# Fitting an antibody to acylphosphatase

A glutamate sits on a surface loop of the acylphosphatase from Rhodopseudomonas palustris, and the starting antibody Fv meets it with an arginine and a lysine. Around it lie a tyrosine from the same loop, a short strand and the face of a helix. All structures here are computed, and every effect on binding is judged from those models rather than measured.

Target sequence: MSTTIRQVMVRGRVQGVGYRAWLAMTAEAQGLEGWVRNRRDGSVEALLAGRETVVAEMISRCRTGPSAAHVDEVIVEEAGQDALNLRYAGERFSILSTL

Starting design: VH: QVQLVQSGAEVKKPGASVKVSCKASGYTFTSFLIHWVRQAPGQGLEWMGRIDPEVNYPKYAPRLQDRVTMTRDTSTSTVYMELSSLRSEDTAVYYCARDDRERRTPLDVWGQGTTVTVSS VL: DVVMTQSPLSLPVTLGQPASISCKSSQSLLFIDGNTYLNWFQQRPGQSPRRLIYKASNRDSGVPDRFSGSGSGTDFTLKISRVEAEDVGVYYCMQGVQSPYTFGQGTRLEIK

Structure prediction before any mutation:
């Protein structure tokens, strides 16, 4: 069994609507590791790591997001293990500073 | 000047809840995390959890996660810690402390502490 | 959980003499970002803790230079080069590499 790692970019009205907190809470409740951050272009970027079926379910949820969000697009790419190194010490899932 | 000011002492009975406030001043409230640490009488320090006030996102120590809730109010620059189903062993001084997220340096400024006494 | 073990637990020291406090962790405190997340705190009688040292060896602003931190991996030391009366209190190490964050038991420093 291997860990699936995906980079997820969410576009739409997705900042200032509780998206990052919702994503982090939901992903951690499913046992996923990774991180989420706002991007200055208005998108939300996430890294999701865990079992393949759990990651896929989380991505499906990202297409809807929290109730205040309006998601236009979700772009998914494969990512490597070193992407997880951006997490803060002591955290399996981090909310990172805006990039 | 950077300051964390906590609510006053509380006396509670077993089974009750307590909610302690921590008001921040002198810095950008949403740029730093707030941790909660407690100290039972004559004992060492125990980390309870922390909250990211920008996104209202808490993480809890596993031993306490079923009983602790951390929230915040950005309009008053205040963080709250609520501990439910109190027991006598929850008698402690409860501290809030700031974490510089950007520099990754935890617990740089501490509140004055709030004494919570749980007795029959 | 990462277990933090301090020694000694009680440290009587003569004014003006050096003091040394050991802290050992049950696993390495080196994080993948190259930092070692070991902190030292001082708690004077009746006061809140105050951070002295972060990331193993960095002294906080306003902390006298007689305080120094050293060590790596699992073995760490806080040194006070010349103990002063105001140094009386309890000293704690803390790891910040793995949740939950954990503290040593504390070392009570007293003037004899």

Numbering runs sequentially along each chain, without an antibody scheme. Binder residues are labelled heavy or light, and all others belong to the target, including that glutamate, Glu91. Each trial changes the template, meaning the best design so far, and is compared with it.

## The heavy chain and the target helix

In trial 1, the heavy S31D variant is predicted to be about as able to bind as the template. Neither serine nor aspartate keeps in touch with the target from this CDR-H1 position, so the new charge has no evident partner. The change is dropped.

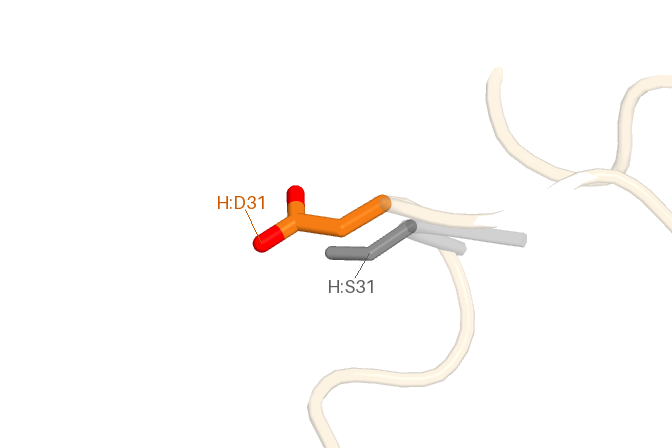
Heavy S31D has no target residue near enough to draw; close-ups show old side chains in gray, new ones in orange and target residues in blue. Dashes in these pictures mark polar contacts in a single prediction; the discussion ignores those that don't recur across predictions.

If the binder takes heavy Y57L, K59V and R101I, as in trial 2, it is expected to bind far less strongly. In the template, heavy Tyr57 lies against Ala24, Met25 and Ile95, and hydrogen bonds to Glu28 and the Ala24 backbone. Heavy Lys59 forms salt bridges with Glu28 and Glu91 and a hydrogen bond to the Phe93 backbone, while heavy Arg101 rests on Tyr88.

Aliphatic side chains cannot supply those polar bonds, which may explain the loss. However, the variant cannot be placed reliably on the target, and no single change can be blamed. The template stays.

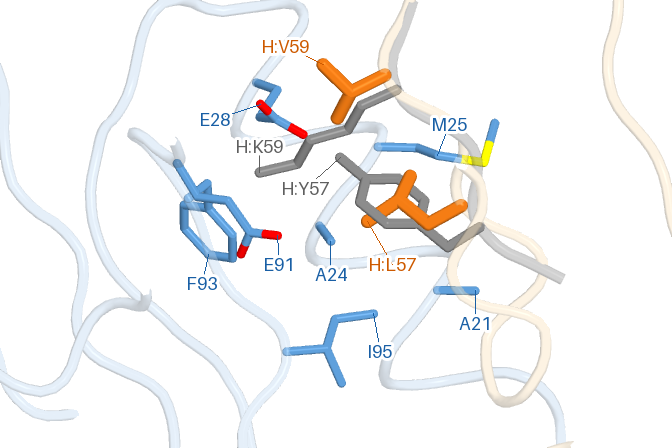
Heavy Y57L and K59V, laid onto the template's pose, appear beside target Ala24, Met25, Glu28, Glu91, Phe93 and Ile95.

## Around the Tyr88 to Glu91 loop

Trial 3 combines heavy D52L with light F31D and G96S, and the modelled binder probably holds less tightly. Heavy Leu52 settles against Ile95, which the aspartate only grazes, and light Ser96 turns a faint contact with Gly90 into a hydrogen bond between backbones. But light Phe31 covers Tyr88 and Ala89, and aspartate there loses touch with both. Giving up that aromatic surface plausibly outweighs the gains. None of the changes is kept.

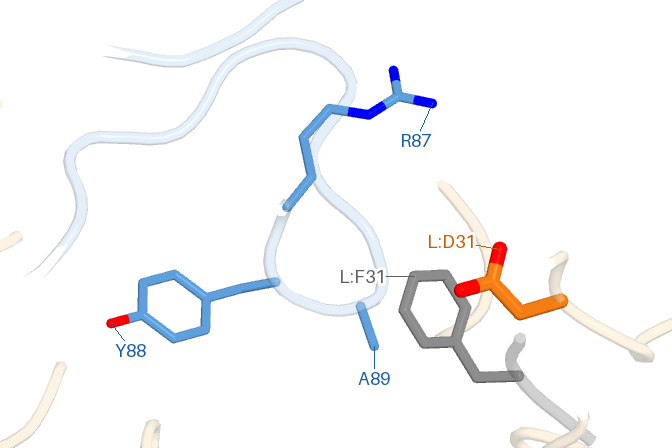
Light F31D is shown with target Arg87, Tyr88 and Ala89.

The trial 4 variant, heavy K59F with light I32S and Y101T, is predicted to bind about as well as the template, which stays. Heavy Phe59 merely brushes Glu28, giving up the lysine's polar bonds, and light Thr101 loses the tyrosine's hydrogen bond to the Ala89 backbone. Light Ser32 hydrogen bonds to Asn85, where isoleucine only leans on it. Either the lost bonds matter little or the gain offsets them.

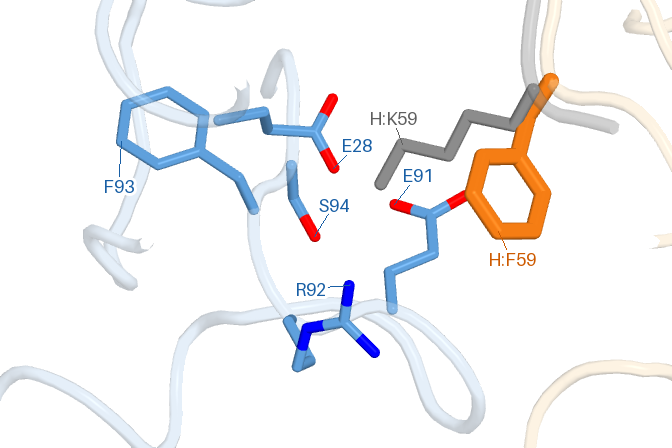
Heavy K59F is shown with target Glu28 and Glu91 through Ser94.

With light G96P, in trial 5, the binder is expected to bind about as strongly as before. Glycine and proline both skim Ala89 and Gly90, so this part of CDR-L3 seems to accept a stiffer backbone without profiting from it. Glycine stays.

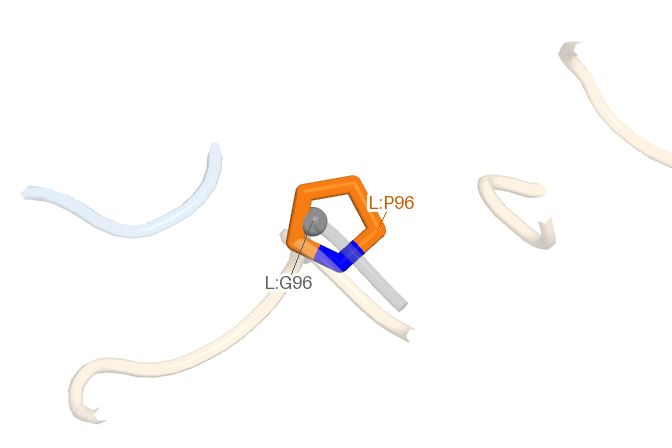
Light G96P is shown with no target residue close enough to draw.

## CDR-H3 and the surrounding loops

Trial 6 makes heavy P106E, which in the prediction leaves the binder holding the target more tightly. Neither residue makes a lasting contact with the target, so the contacts do not explain the gain. An effect on the shape or charge balance of CDR-H3 is possible, but only a guess. This variant becomes the template.

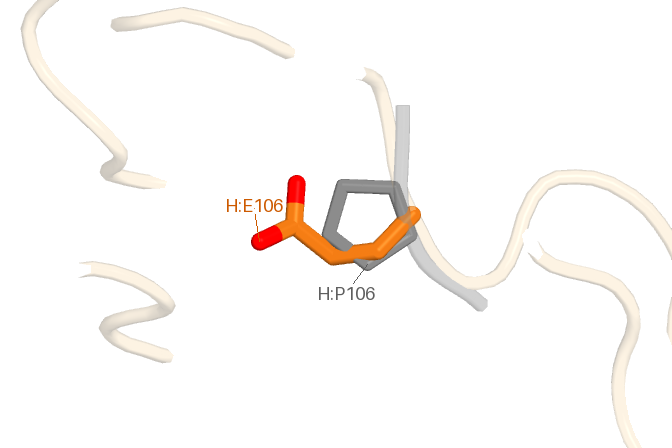
Heavy P106E is shown with no target residue in drawing range.

In trial 7, heavy Y57W and K59H with light F31M are predicted to leave the binder far less able to bind. In this template, heavy Tyr57 fits against Ala21, Ala24, Met25 and Ile95 and hydrogen bonds to Glu28. Heavy Lys59 holds Glu28 and the Phe93 backbone, and light Phe31 covers Tyr88 and Ala89.

The variant yields no trustworthy complex and is dropped. Since trial 4 tolerates losing the lysine, suspicion falls on the other changes, though neither is isolated. Tryptophan is bulkier than tyrosine and lacks its hydroxyl, while methionine lacks phenylalanine's flat ring.

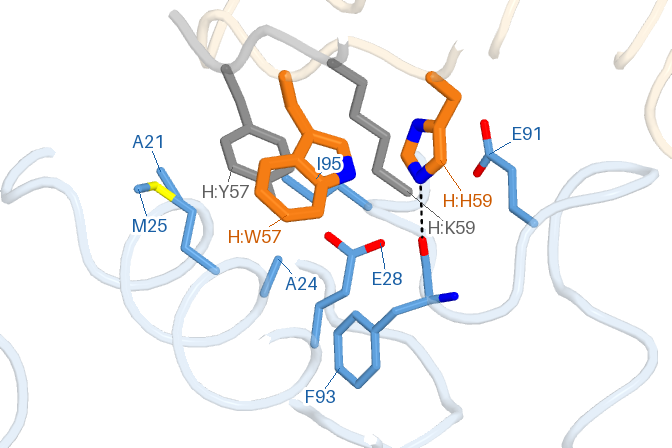
Heavy Y57W and K59H are shown with target Ala21, Ala24, Met25, Glu28, Phe93 and Ile95.

Given heavy R101M with light I32L and Y37Q, in trial 8, the binder is expected to bind less strongly. The light chain replacements preserve their contacts, Leu32 with target Asn85 and Gln37 with target Ala89. Heavy Met101, though, only grazes Tyr88 and Ser97, where arginine lies against the Tyr88 ring. That is the most visible loss and a possible cause. The template stays.

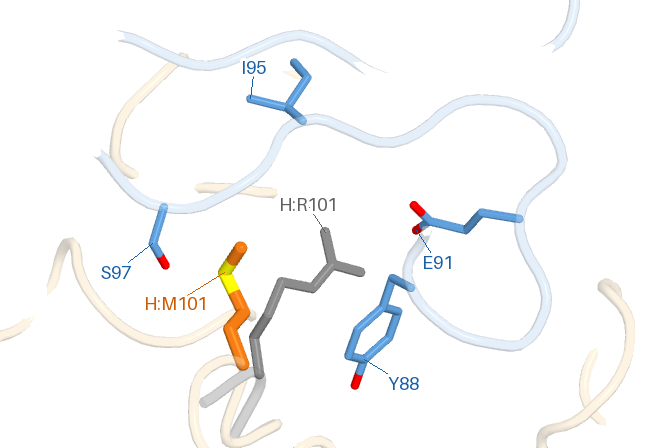
Heavy R101M is shown with target Tyr88, Glu91, Ile95 and Ser97.

Trial 9 repeats heavy S31D on the current template, and the computed binding is about as tight as before. Again neither side chain engages the target, and serine stays.

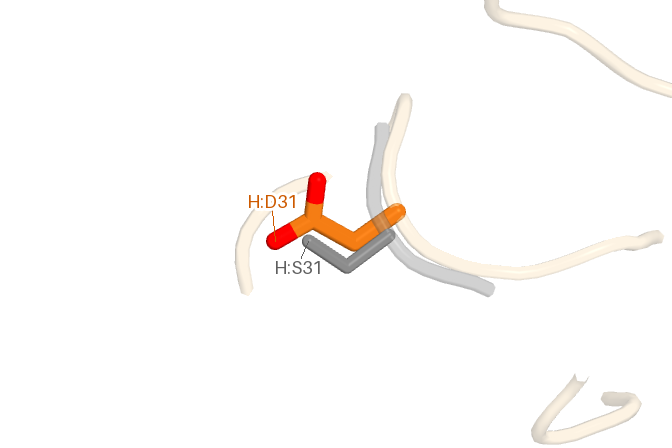
Heavy S31D is shown with no target residue near enough to include.

The heavy R101P variant of trial 10 is predicted to be less able to bind, and is dropped. Proline still touches Tyr88, as arginine does, so contact alone appears insufficient. Arginine's long side chain and flat, positive tip suit an aromatic ring near an acidic residue. Proline offers neither and may also bend the loop.

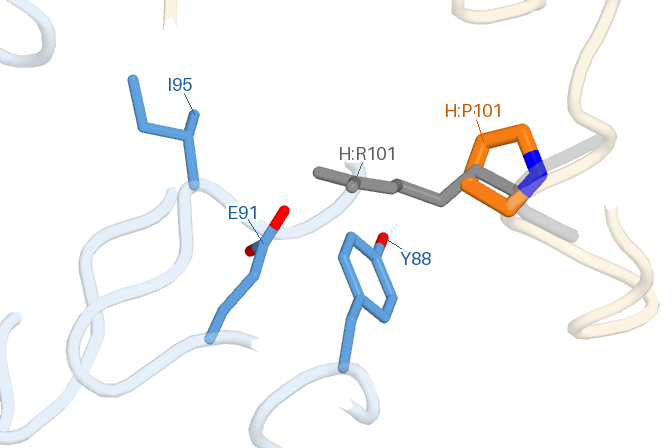
Heavy R101P is shown with target Tyr88, Glu91 and Ile95.

If heavy V55T, R101G and R104Y are made together, as in trial 11, binding is expected to be far weaker. Heavy Val55 normally nestles against Arg20 and Ile95. Both heavy arginines lie on Tyr88, and heavy Arg104 also hydrogen bonds to the backbone of Leu86 and Arg87.

The variant's placement is too uncertain to read new contacts. Removing both arginines could release the target loop, and threonine adds polarity beside the hydrophobic Ile95, but their shares cannot be separated. The template stays.

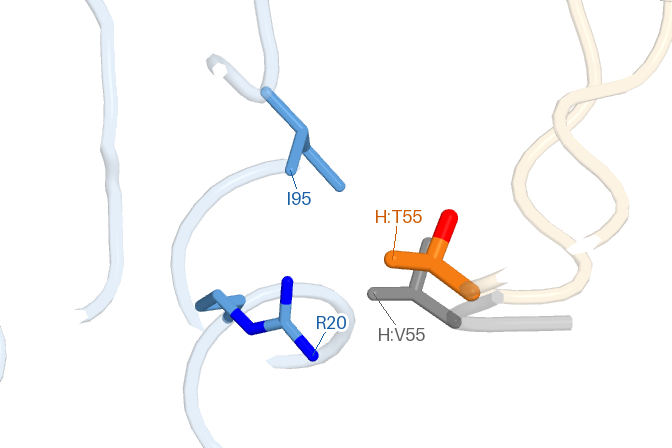
Heavy V55T is shown with target Arg20 and Ile95.

## Gly90, Ile95 and Asn85

In trial 12, light Q98S probably leaves the modelled binder holding about as tightly. Glutamine and serine each make only glancing contact with Gly90, suggesting that side chain length matters little here. The change is not kept.

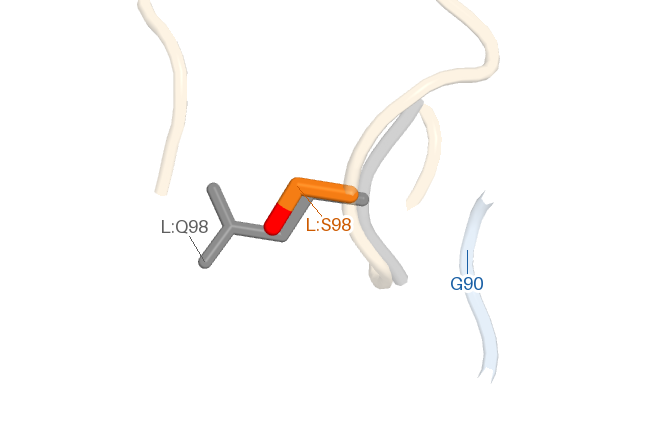
Light Q98S is shown with target Gly90.

The trial 13 variant, heavy D52Y and P53M with light I32N, is predicted to be better able to bind. Where heavy Asp52 hardly reaches Ile95, tyrosine lies against both Glu91 and Ile95, hydrogen bonding to the glutamate and to the Ile95 backbone. Light Asn32 replaces isoleucine's packing against Asn85 with a hydrogen bond. Heavy position 53 stays out of contact as either residue.

Nearby, heavy Val55 gains contact with Ala21, and the hydrogen bond to the Phe93 backbone passes from heavy Lys59 to heavy Tyr57. The new tyrosine is an appealing explanation, since it fills space and removes a negative charge near Glu91, but it is never tested alone. All three changes enter the template.

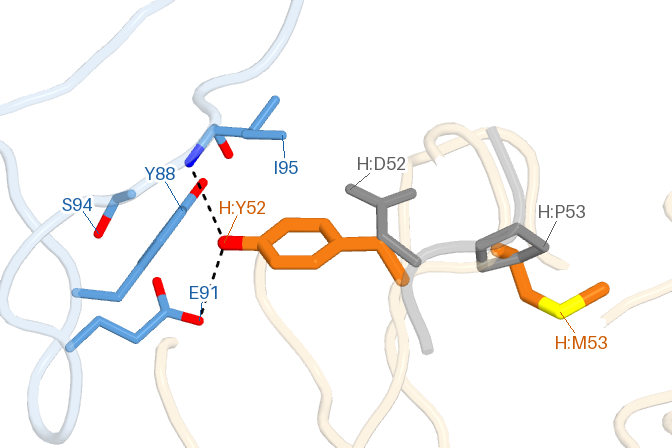
Heavy D52Y and P53M are shown with target Tyr88, Glu91, Ser94 and Ile95.

With heavy R101A, in trial 14, the binder is expected to bind less strongly. In this template the arginine both rests on Tyr88 and forms a salt bridge with Glu91. Alanine keeps a Tyr88 contact but loses the bridge, and a hydrogen bond gained between heavy Glu102 and Ser97 apparently fails to compensate. As with proline, reach and charge seem to be missed. Arginine stays.

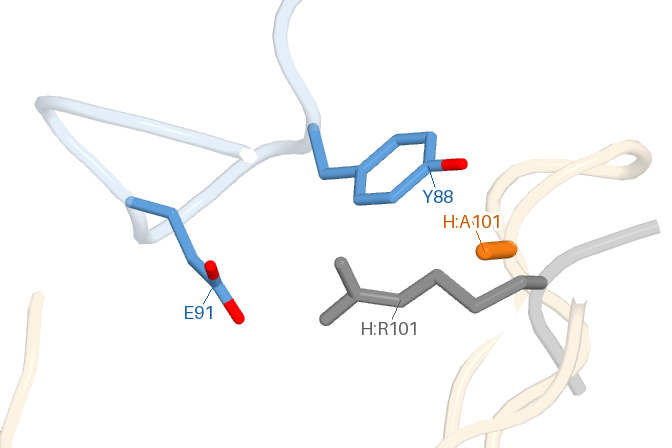
Heavy R101A is shown with target Tyr88 and Glu91.

Trial 15, light D33N, leaves predicted binding about as tight as before. The aspartate has no stable contact, while asparagine just reaches Asn85 and light Phe31 picks up Arg87. These additions seem too peripheral to matter, and the template stays.

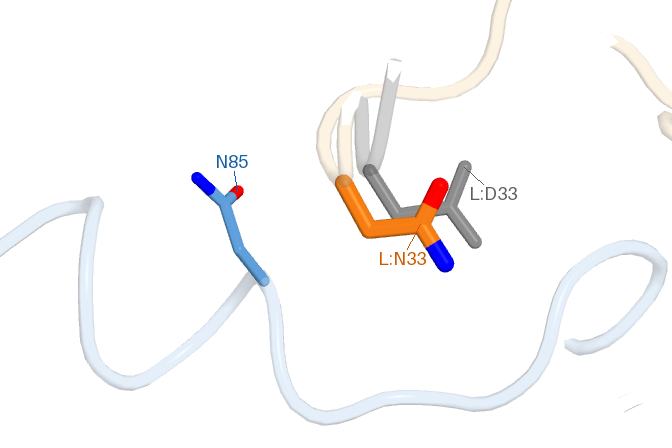
Light D33N is shown with target Asn85.

## The whole interface

The best design is the trial 13 variant, carrying heavy D52Y, P53M and P106E and light I32N. It is predicted to bind far better than the starting design, with a confidently modelled interface.

Final design: VH: QVQLVQSGAEVKKPGASVKVSCKASGYTFTSFLIHWVRQAPGQGLEWMGRIYMEVNYPKYAPRLQDRVTMTRDTSTSTVYMELSSLRSEDTAVYYCARDDRERRTELDVWGQGTTVTVSS VL: DVVMTQSPLSLPVTLGQPASISCKSSQSLLFNDGNTYLNWFQQRPGQSPRRLIYKASNRDSGVPDRFSGSGSGTDFTLKISRVEAEDVGVYYCMQGVQSPYTFGQGTRLEIK

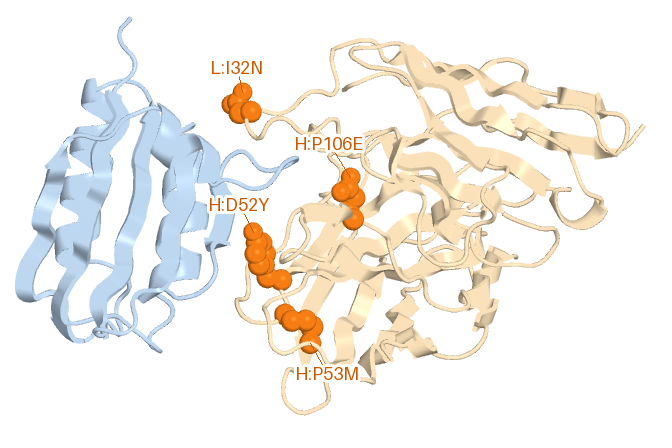
The final complex shows the target in pale blue, the binder in pale orange and side chains that differ from the start as orange spheres.

Along the target's helix and Ile95, the predictions favor side chains that combine packing with hydrogen bonding: tyrosines at heavy 52 and 57, supported by nonpolar heavy Val55. Complementary charges surround them, with heavy Arg50 at Glu91, heavy Glu54 at Arg20 and the seemingly more replaceable heavy Lys59 at Glu28.

At the Tyr88 loop they favor arginine at heavy 101, the preference best supported by single changes, along with heavy Arg104 to bond the backbone and an aromatic ring at light 31. A small polar residue at light 32 appears to suit Asn85, and glutamate is favored over proline at heavy 106 for reasons the contacts leave open.

The predictions argue against shortening and neutralizing heavy Arg101, and against combinations that replace heavy Tyr57, heavy Arg104 or light Phe31. They show little to gain from the changes tried at the fringe, at heavy 31 and light 33, 96 and 98.